# Reading a nanobody interface on a Vibrio DUF2383 protein

The starting design is a nanobody (VHH) of 113 residues, set against a helical surface of a DUF2383 domain-containing protein from Vibrio.

Target sequence: MSNQNILSIVNLIKSGNIIYERAISNIKSDKMKNNLFDIYTVKKCAELKLRSLTYYAKNQQDEIPASYTINARERCIEAEEKNGTSNEDLYLMHLEGVEKKIISDIESLLTTTPNLEGKNKLQKVKNEMENCRDQIHRMREH

Starting nanobody: DVQLQASGGGSVQAGGSLRLSCVASQNIFSFVGLGWYRQVPGSQRERVALILEKFTFLAGSVEGRFTISRDNAKNSIYLQMNNLKPEDSAVYYCRAISFDSYWGQGTQVTVSS

This is the structural model for those sequences.
Amino acid sequence: MSNQNILSIVNLIKSGNIIYERAISNIKSDKMKNNLFDIYTVKKCAELKLRSLTYYAKNQQDEIPASYTINARERCIEAEEKNGTSNEDLYLMHLEGVEKKIISDIESLLTTTPNLEGKNKLQKVKNEMENCRDQIHRMREH
Amino acid sequence: DVQLQASGGGSVQAGGSLRLSCVASQNIFSFVGLGWYRQVPGSQRERVALILEKFTFLAGSVEGRFTISRDNAKNSIYLQMNNLKPEDSAVYYCRAISFDSYWGQGTQVTVSS
Repeated sequence: MSNQNILSIVNLIKSGNIIYERAISNIKSDKMKNNLFDIYTVKKCAELKLRSLTYYAKNQQDEIPASYTINARERCIEAEEKNGTSNEDLYLMHLEGVEKKIISDIESLLTTTPNLEGKNKLQKVKNEMENCRDQIHRMREH
Repeated sequence: DVQLQASGGGSVQAGGSLRLSCVASQNIFSFVGLGWYRQVPGSQRERVALILEKFTFLAGSVEGRFTISRDNAKNSIYLQMNNLKPEDSAVYYCRAISFDSYWGQGTQVTVSS
């Protein structure tokens, strides 16, 4: 199991969390804020769980690729520049897209993971991310 | 293995104040989240206050009345509850968040009219 592949997924989660944080700060609906905050909590736990699968002391400081940081910022700007009464759906659309990408990357990593314990941990995180995606999708329904 | 000990509950008349305390068995600055939840029998736990990364959440029903704080030196989290109302009656649980969530055993708060 490659630390580079795991850290890439961690960086994607961290990048997506920028969008969660901005959505929580800017969305007006208290119910939606509460739901997003619960999901954000799961995302922070998942970040820690994935980091626990790495054991490089030297590599724990891997930089977030500039493209991930820039992409998250651009997606927040798109949602915040929308002139409609609700920027909520644009935030949720971007978050759903990030969750789908995370799930896809974990799927790919599972196909190359040789040990059972690593597979079980990755599968648990994948299931949690699928639940996050499903919750965001339900929030977008009307 | 993290253990949380919640205390400070009790009975109080409406308009009164209570301060809940939660002492952790480990250094609390290492957690990404620290907070308080409450539960009335037959209902789900409700988030009351939570410090998570750069955010501090307060439920709308307690905003302006409750304050969450932490003391890293004492490994403690506090919930200051002012102007208590009967609808604040519940079992209050502290929560610490890292890999998983860790919960205290709870402390009963009862607010009478």

Numbering runs sequentially along each chain, not by an antibody scheme. All structures and binding effects described here are computed, and none is measured.

The binder's CDR2 gathers around target F37 and Y40, with E53 and K54 forming salt bridges to target K44 and E21. Framework R47 pairs with target D38. From CDR3, I97 lies on target T41, while F99 joins V32 of CDR1 at target L48. Each mutant is made from, and compared with, the best design so far, called the template.

## K54R and F99Y

Binder K54 pairs with target E21, and F99 rests on target L48, K49 and S52. With arginine and tyrosine in their places, computed binding is about unchanged, and the template stays. R54 finds no steady partner, and Y99 keeps only K49 and S52. Neither lost contact seems essential here.

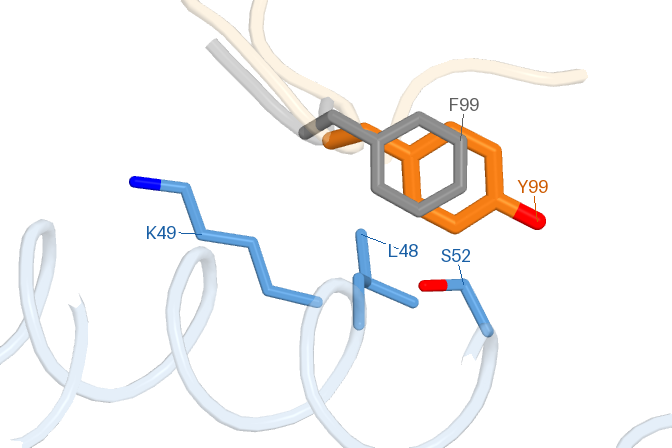
F99Y beside target L48, K49 and S52, with the old side chain gray, the new one orange and target residues blue. Throughout, dashed lines are the polar contacts of just the one model drawn; only those that persist from model to model count as bonds in the text.

## E53D and I97Q

E53D shortens the acid paired with target K44, and I97Q puts an amide where isoleucine lies on target T41. This mutant is a poorer predicted binder. D53 preserves the salt bridge, whereas Q97 only grazes target T41 and C45. Lost nonpolar packing at 97 is a plausible cause, though the mutations are not separated.

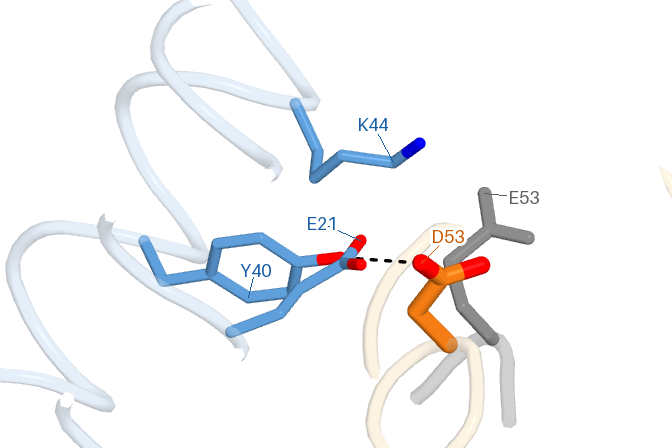
E53D with target E21, Y40 and K44.

## G33Q

G33, in the binder's CDR1, has no side chain and no steady target contact. Glutamine here raises computed binding, and G33Q enters the template. Q33 lies against target T41 and hydrogen-bonds to it, while neighbouring V32 gains target K44 and C45. The glutamine probably fills unused space while offering the threonine a polar partner.

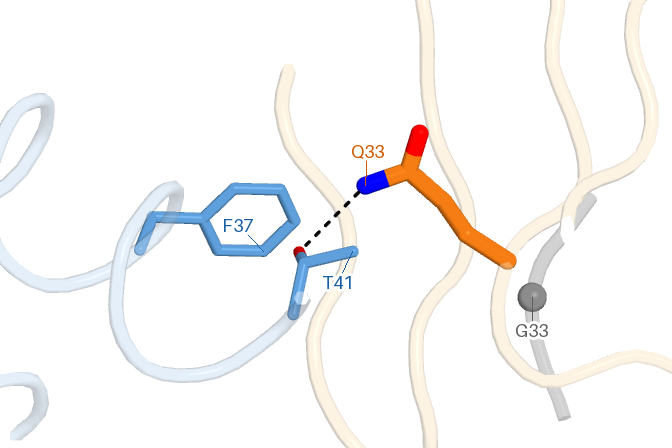
G33Q with target F37 and T41.

## E53D and F55V

Binder E53 now contacts target Y40 as well as K44, and F55 covers target E21, I24 and Y40. Shrinking both, to aspartate and valine, leaves computed binding roughly level, so the template is retained. D53 keeps the salt bridge and hydrogen-bonds to Y40, but sits near the like-charged E21. V55 holds the old contacts and adds target F37, suggesting that a ring is not obligatory.

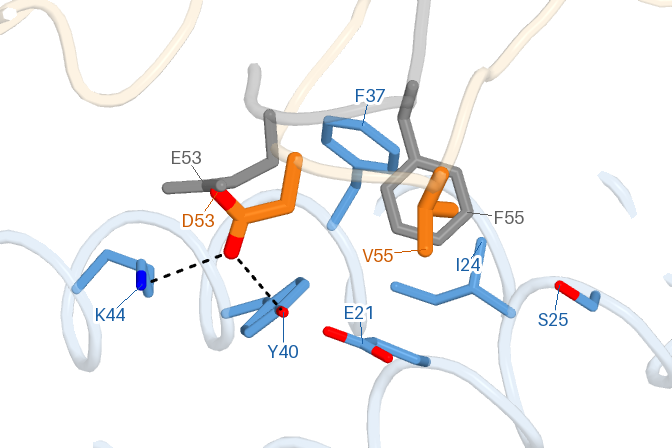
F55V and E53D with target E21, I24, S25, F37, Y40 and K44.

## L52A and F55R

Binder L52 nestles against target F37, Y40 and T41, next to F55 on target E21, I24 and Y40. Changing them to alanine and arginine sends computed binding far down. The mutant has no reliable modelled placement. Removing nonpolar bulk and adding charge could each disrupt this largely hydrophobic patch.

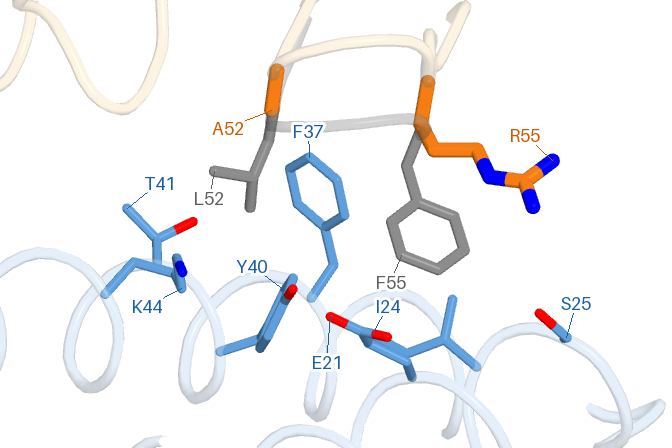
F55R and L52A, laid onto the template's pose, with target E21, I24, S25, F37, Y40, T41 and K44.

## F57W and I97L

In the template, F57 only brushes target N34 and F37, and I97 sits on target T41. Tryptophan and leucine give a better predicted binder, and both are carried forward. W57 settles on F37, and L97 shifts to target C45. A broader ring and a differently branched chain may each fit more closely, but the credit belongs to the pair.

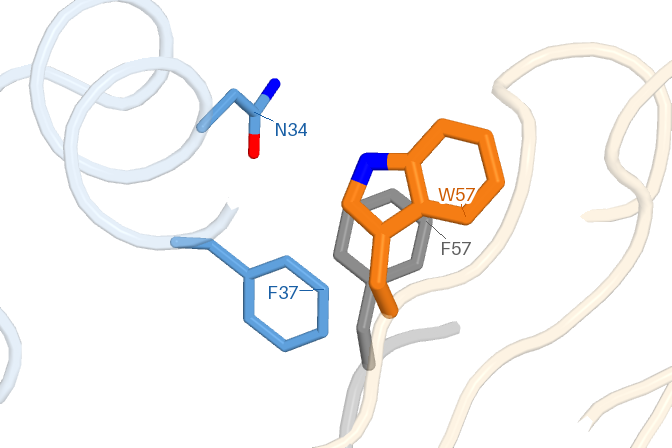
F57W with target N34 and F37.

## S30D and F99V

Binder S30 has no steady target contact, while F99 spans target L48, K49 and S52. With aspartate at 30 and valine at 99, computed binding goes up, and this mutant becomes the template. D30 also lacks a steady partner, and V99 retains L48 and K49. The contacts do not explain the gain or show which mutation supplies it.

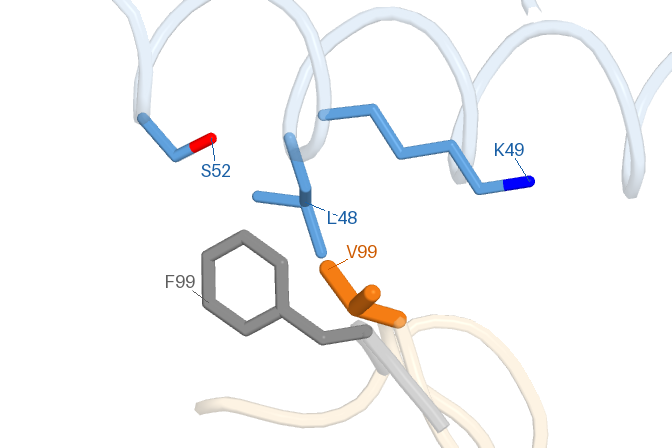
F99V with target L48, K49 and S52.

## L52K

This mutation replaces the binder leucine lying on target F37, Y40 and T41 with lysine. The result is a much poorer predicted binder, with no dependable pose. As the only change, L52K is responsible. The likely problem is burying a positive charge among aromatic rings, not far from target K44.

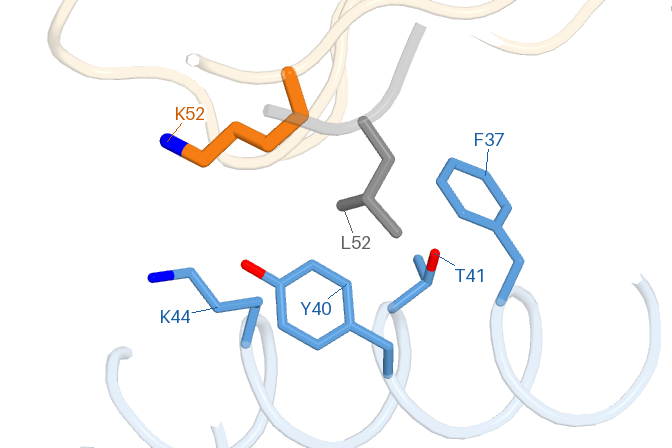
L52K with target F37, Y40, T41 and K44.

## L50P and L52F

Both binder leucines touch target F37, and L52 also meets Y40 and T41. Computed binding falls steeply when they become proline and phenylalanine. The new residues keep those contacts, and F52 adds target K44, but binder Q33 loses its hold on T41. The larger ring may crowd its neighbours, or proline may distort the backbone.

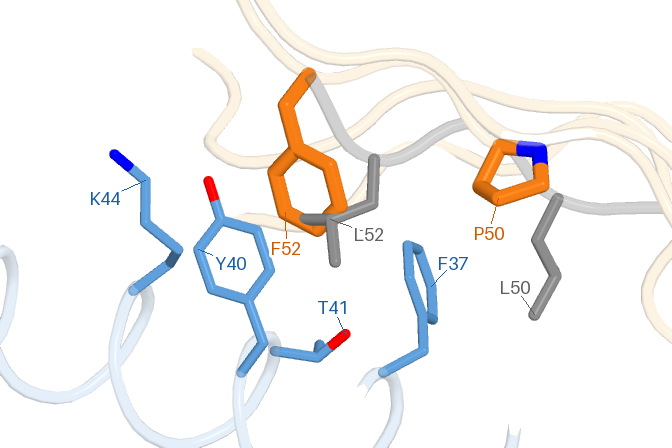
L52F and L50P with target F37, Y40, T41 and K44.

## W57Y and S98F

Binder W57 rests on target F37 and, in this template, hydrogen-bonds to N34, while S98 skims target C45 and L48. Tyrosine and phenylalanine here make a far poorer predicted binder. Y57 touches both partners without the hydrogen bond. F98 reaches L48, but binder V99 loses it, so the added ring may simply displace an existing contact.

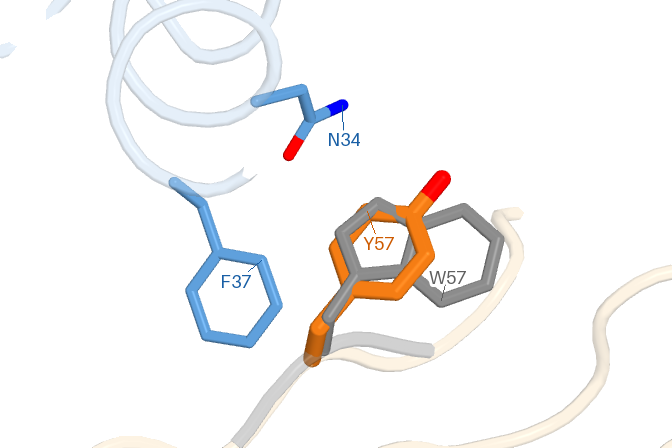
W57Y with target N34 and F37.

## L97I and V99A

L97I restores the starting residue where leucine meets target C45, and V99A trims the side chain on target L48 and K49. Computed binding drops sharply. I97 returns to target T41, and A99 scarcely reaches K49. Together they appear to leave CDR3 with too little grip on this stretch of helix.

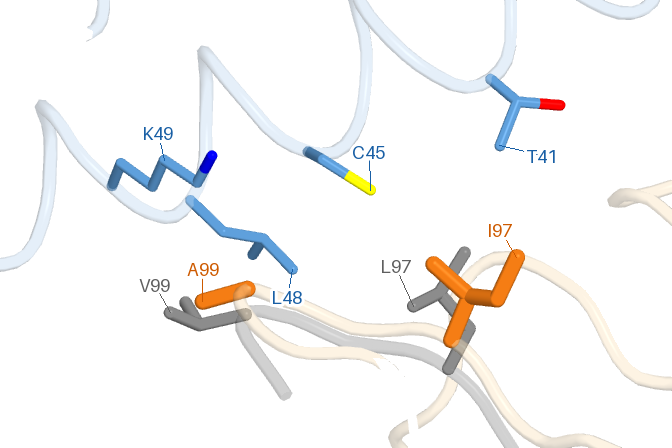
L97I and V99A with target T41, C45, L48 and K49.

## T56S

Binder T56 makes only glancing contact with target F37, and serine removes just its methyl group. Computed binding goes down by a large margin. S56 has no steady target contact, and binder Q33 and L52 both stop packing against target T41. Threonine's branched side chain may support the shape of CDR2, since its direct contact hardly accounts for the effect.

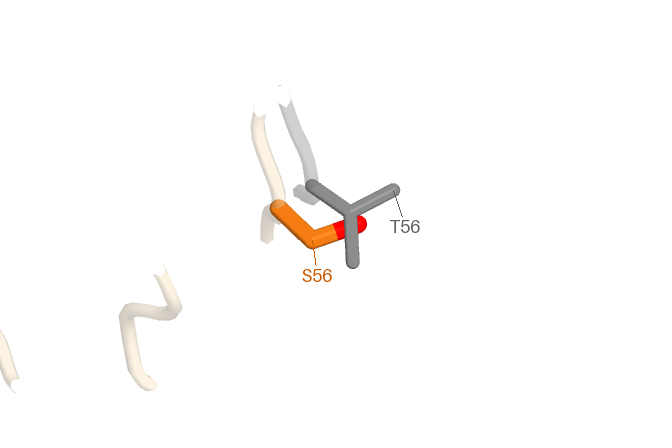
T56S, with no target residue close enough to be drawn.

## F55L and S98L

Leucine replaces both binder F55, now spread over target E21, I24, F37 and Y40, and S98, at the edge of target C45 and L48. This is a much poorer predicted binder. L55 keeps only I24 and Y40, and L98 gains no firm contact. Because valine was tolerated at 55 in an earlier pairing, ring loss alone is an unconvincing explanation, and bulk at 98 may contribute.

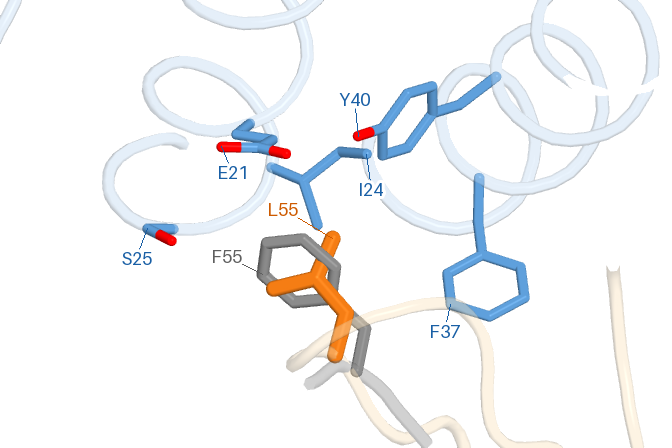
F55L with target E21, I24, S25, F37 and Y40.

## E53F and L97Y

Binder E53 lies on target Y40 and pairs with K44, although it is also near the negative E21. L97 touches target C45. Introducing phenylalanine and tyrosine lowers computed binding greatly. F53 still meets Y40 and K44 but cannot form a salt bridge, and Y97 trades C45 for target T41. Relieving the charge repulsion apparently does not offset these changes.

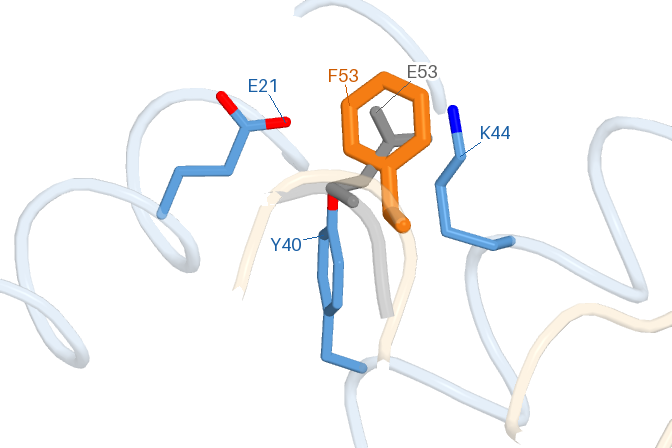
E53F with target E21, Y40 and K44.

## K54R and L97V

By now binder K54 merely grazes target S25, while L97 sits on target C45. The arginine and valine mutant is a far poorer predicted binder. R54 hardly touches target E21, and V97 makes only faint contact with T41 and C45. K54R was part of a neutral pair earlier, so suspicion falls on valine's shorter reach.

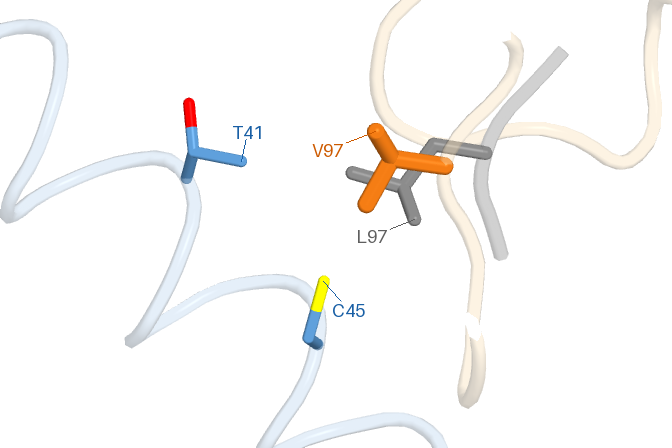
L97V with target T41 and C45.

## V32F

Binder V32 fits against target K44, C45 and L48. With phenylalanine as the sole change, computed binding plunges, and the model cannot place the nanobody with confidence. Both residues are hydrophobic, which points to size: a site that accommodates valine probably has no room for a ring.

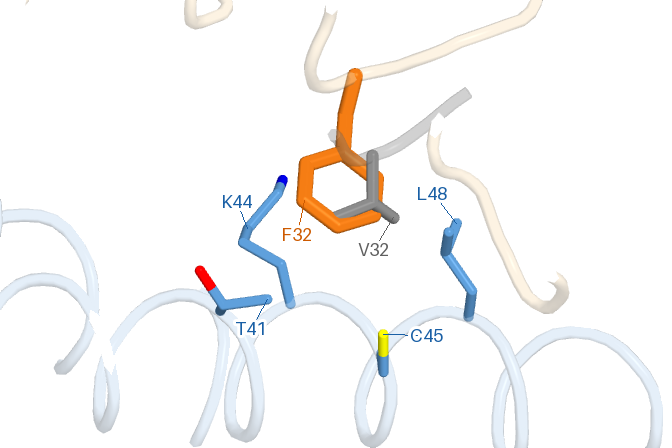
V32F with target T41, K44, C45 and L48.

## F55N and V99Y

Asparagine replaces binder F55 on target E21, I24, F37 and Y40, and tyrosine replaces V99 on target L48 and K49. Computed binding is far lower. N55 only skims the patch, and Y99 keeps K49 alone. A small polar amide seems a weak cover for nonpolar surface, though the tyrosine may share responsibility.

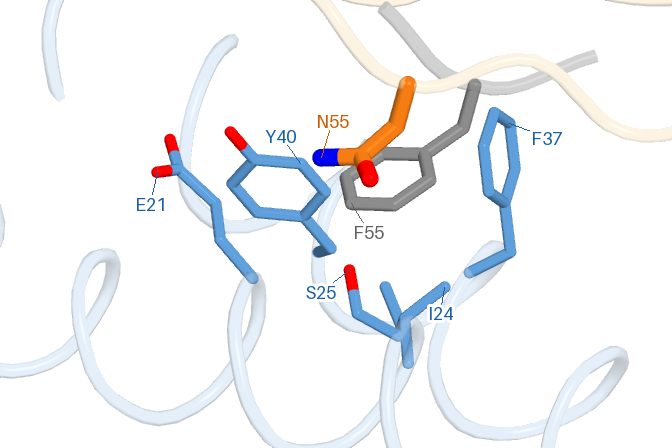
F55N with target E21, I24, S25, F37 and Y40.

## V32Q and E53Y

Binder V32 contacts target K44, C45 and L48, and E53 contacts Y40 while forming its salt bridge to K44. Glutamine and tyrosine produce a much poorer predicted binder, whose position on the target is uncertain. A longer polar chain at 32 and the missing charge at 53 could both unsettle the region around K44.

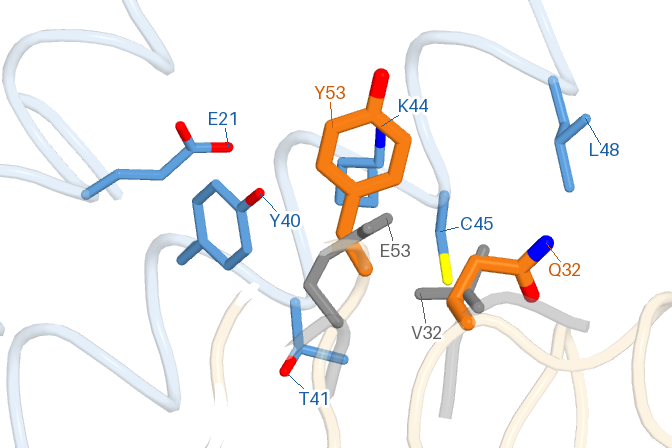
E53Y and V32Q with target E21, Y40, T41, K44, C45 and L48.

## The resulting design

The best design overall carries S30D, G33Q, F57W, I97L and F99V. It is a far better predicted binder than the start, with a confidently modelled interface.

Final nanobody: DVQLQASGGGSVQAGGSLRLSCVASQNIFDFVQLGWYRQVPGSQRERVALILEKFTWLAGSVEGRFTISRDNAKNSIYLQMNNLKPEDSAVYYCRALSVDSYWGQGTQVTVSS

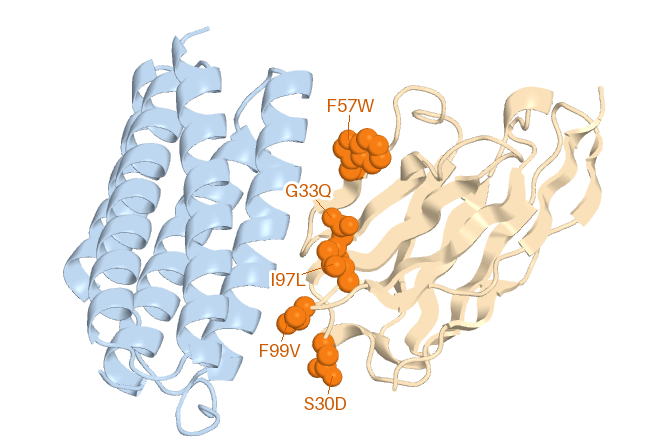
The whole final complex, with the target pale blue, the binder pale orange and side chains that differ from the start as orange spheres.

## What this target wants

The predictions favor nonpolar cover over target I24, F37 and Y40, supplied by binder L50, L52, F55 and W57, with T56 preserved beside them. Along target C45, L48 and K49, they favor modest aliphatic side chains: valine at binder 32, leucine at 97 and valine at 99. Polar groups belong where they have partners, with binder Q33 on target T41, an acid at 53 facing K44, R47 facing D38, and the W57 ring nitrogen available to N34.

The clearest changes to avoid, each tested alone, are lysine at binder 52, phenylalanine at 32 and serine at 56. Paired mutations argue more tentatively against proline at 50, charged or polar residues at 55, loss of the acid at 53, bulk at 98, and shrinking L97 or V99. Overall, the predictions favor side chains that fit closely without displacing their neighbours.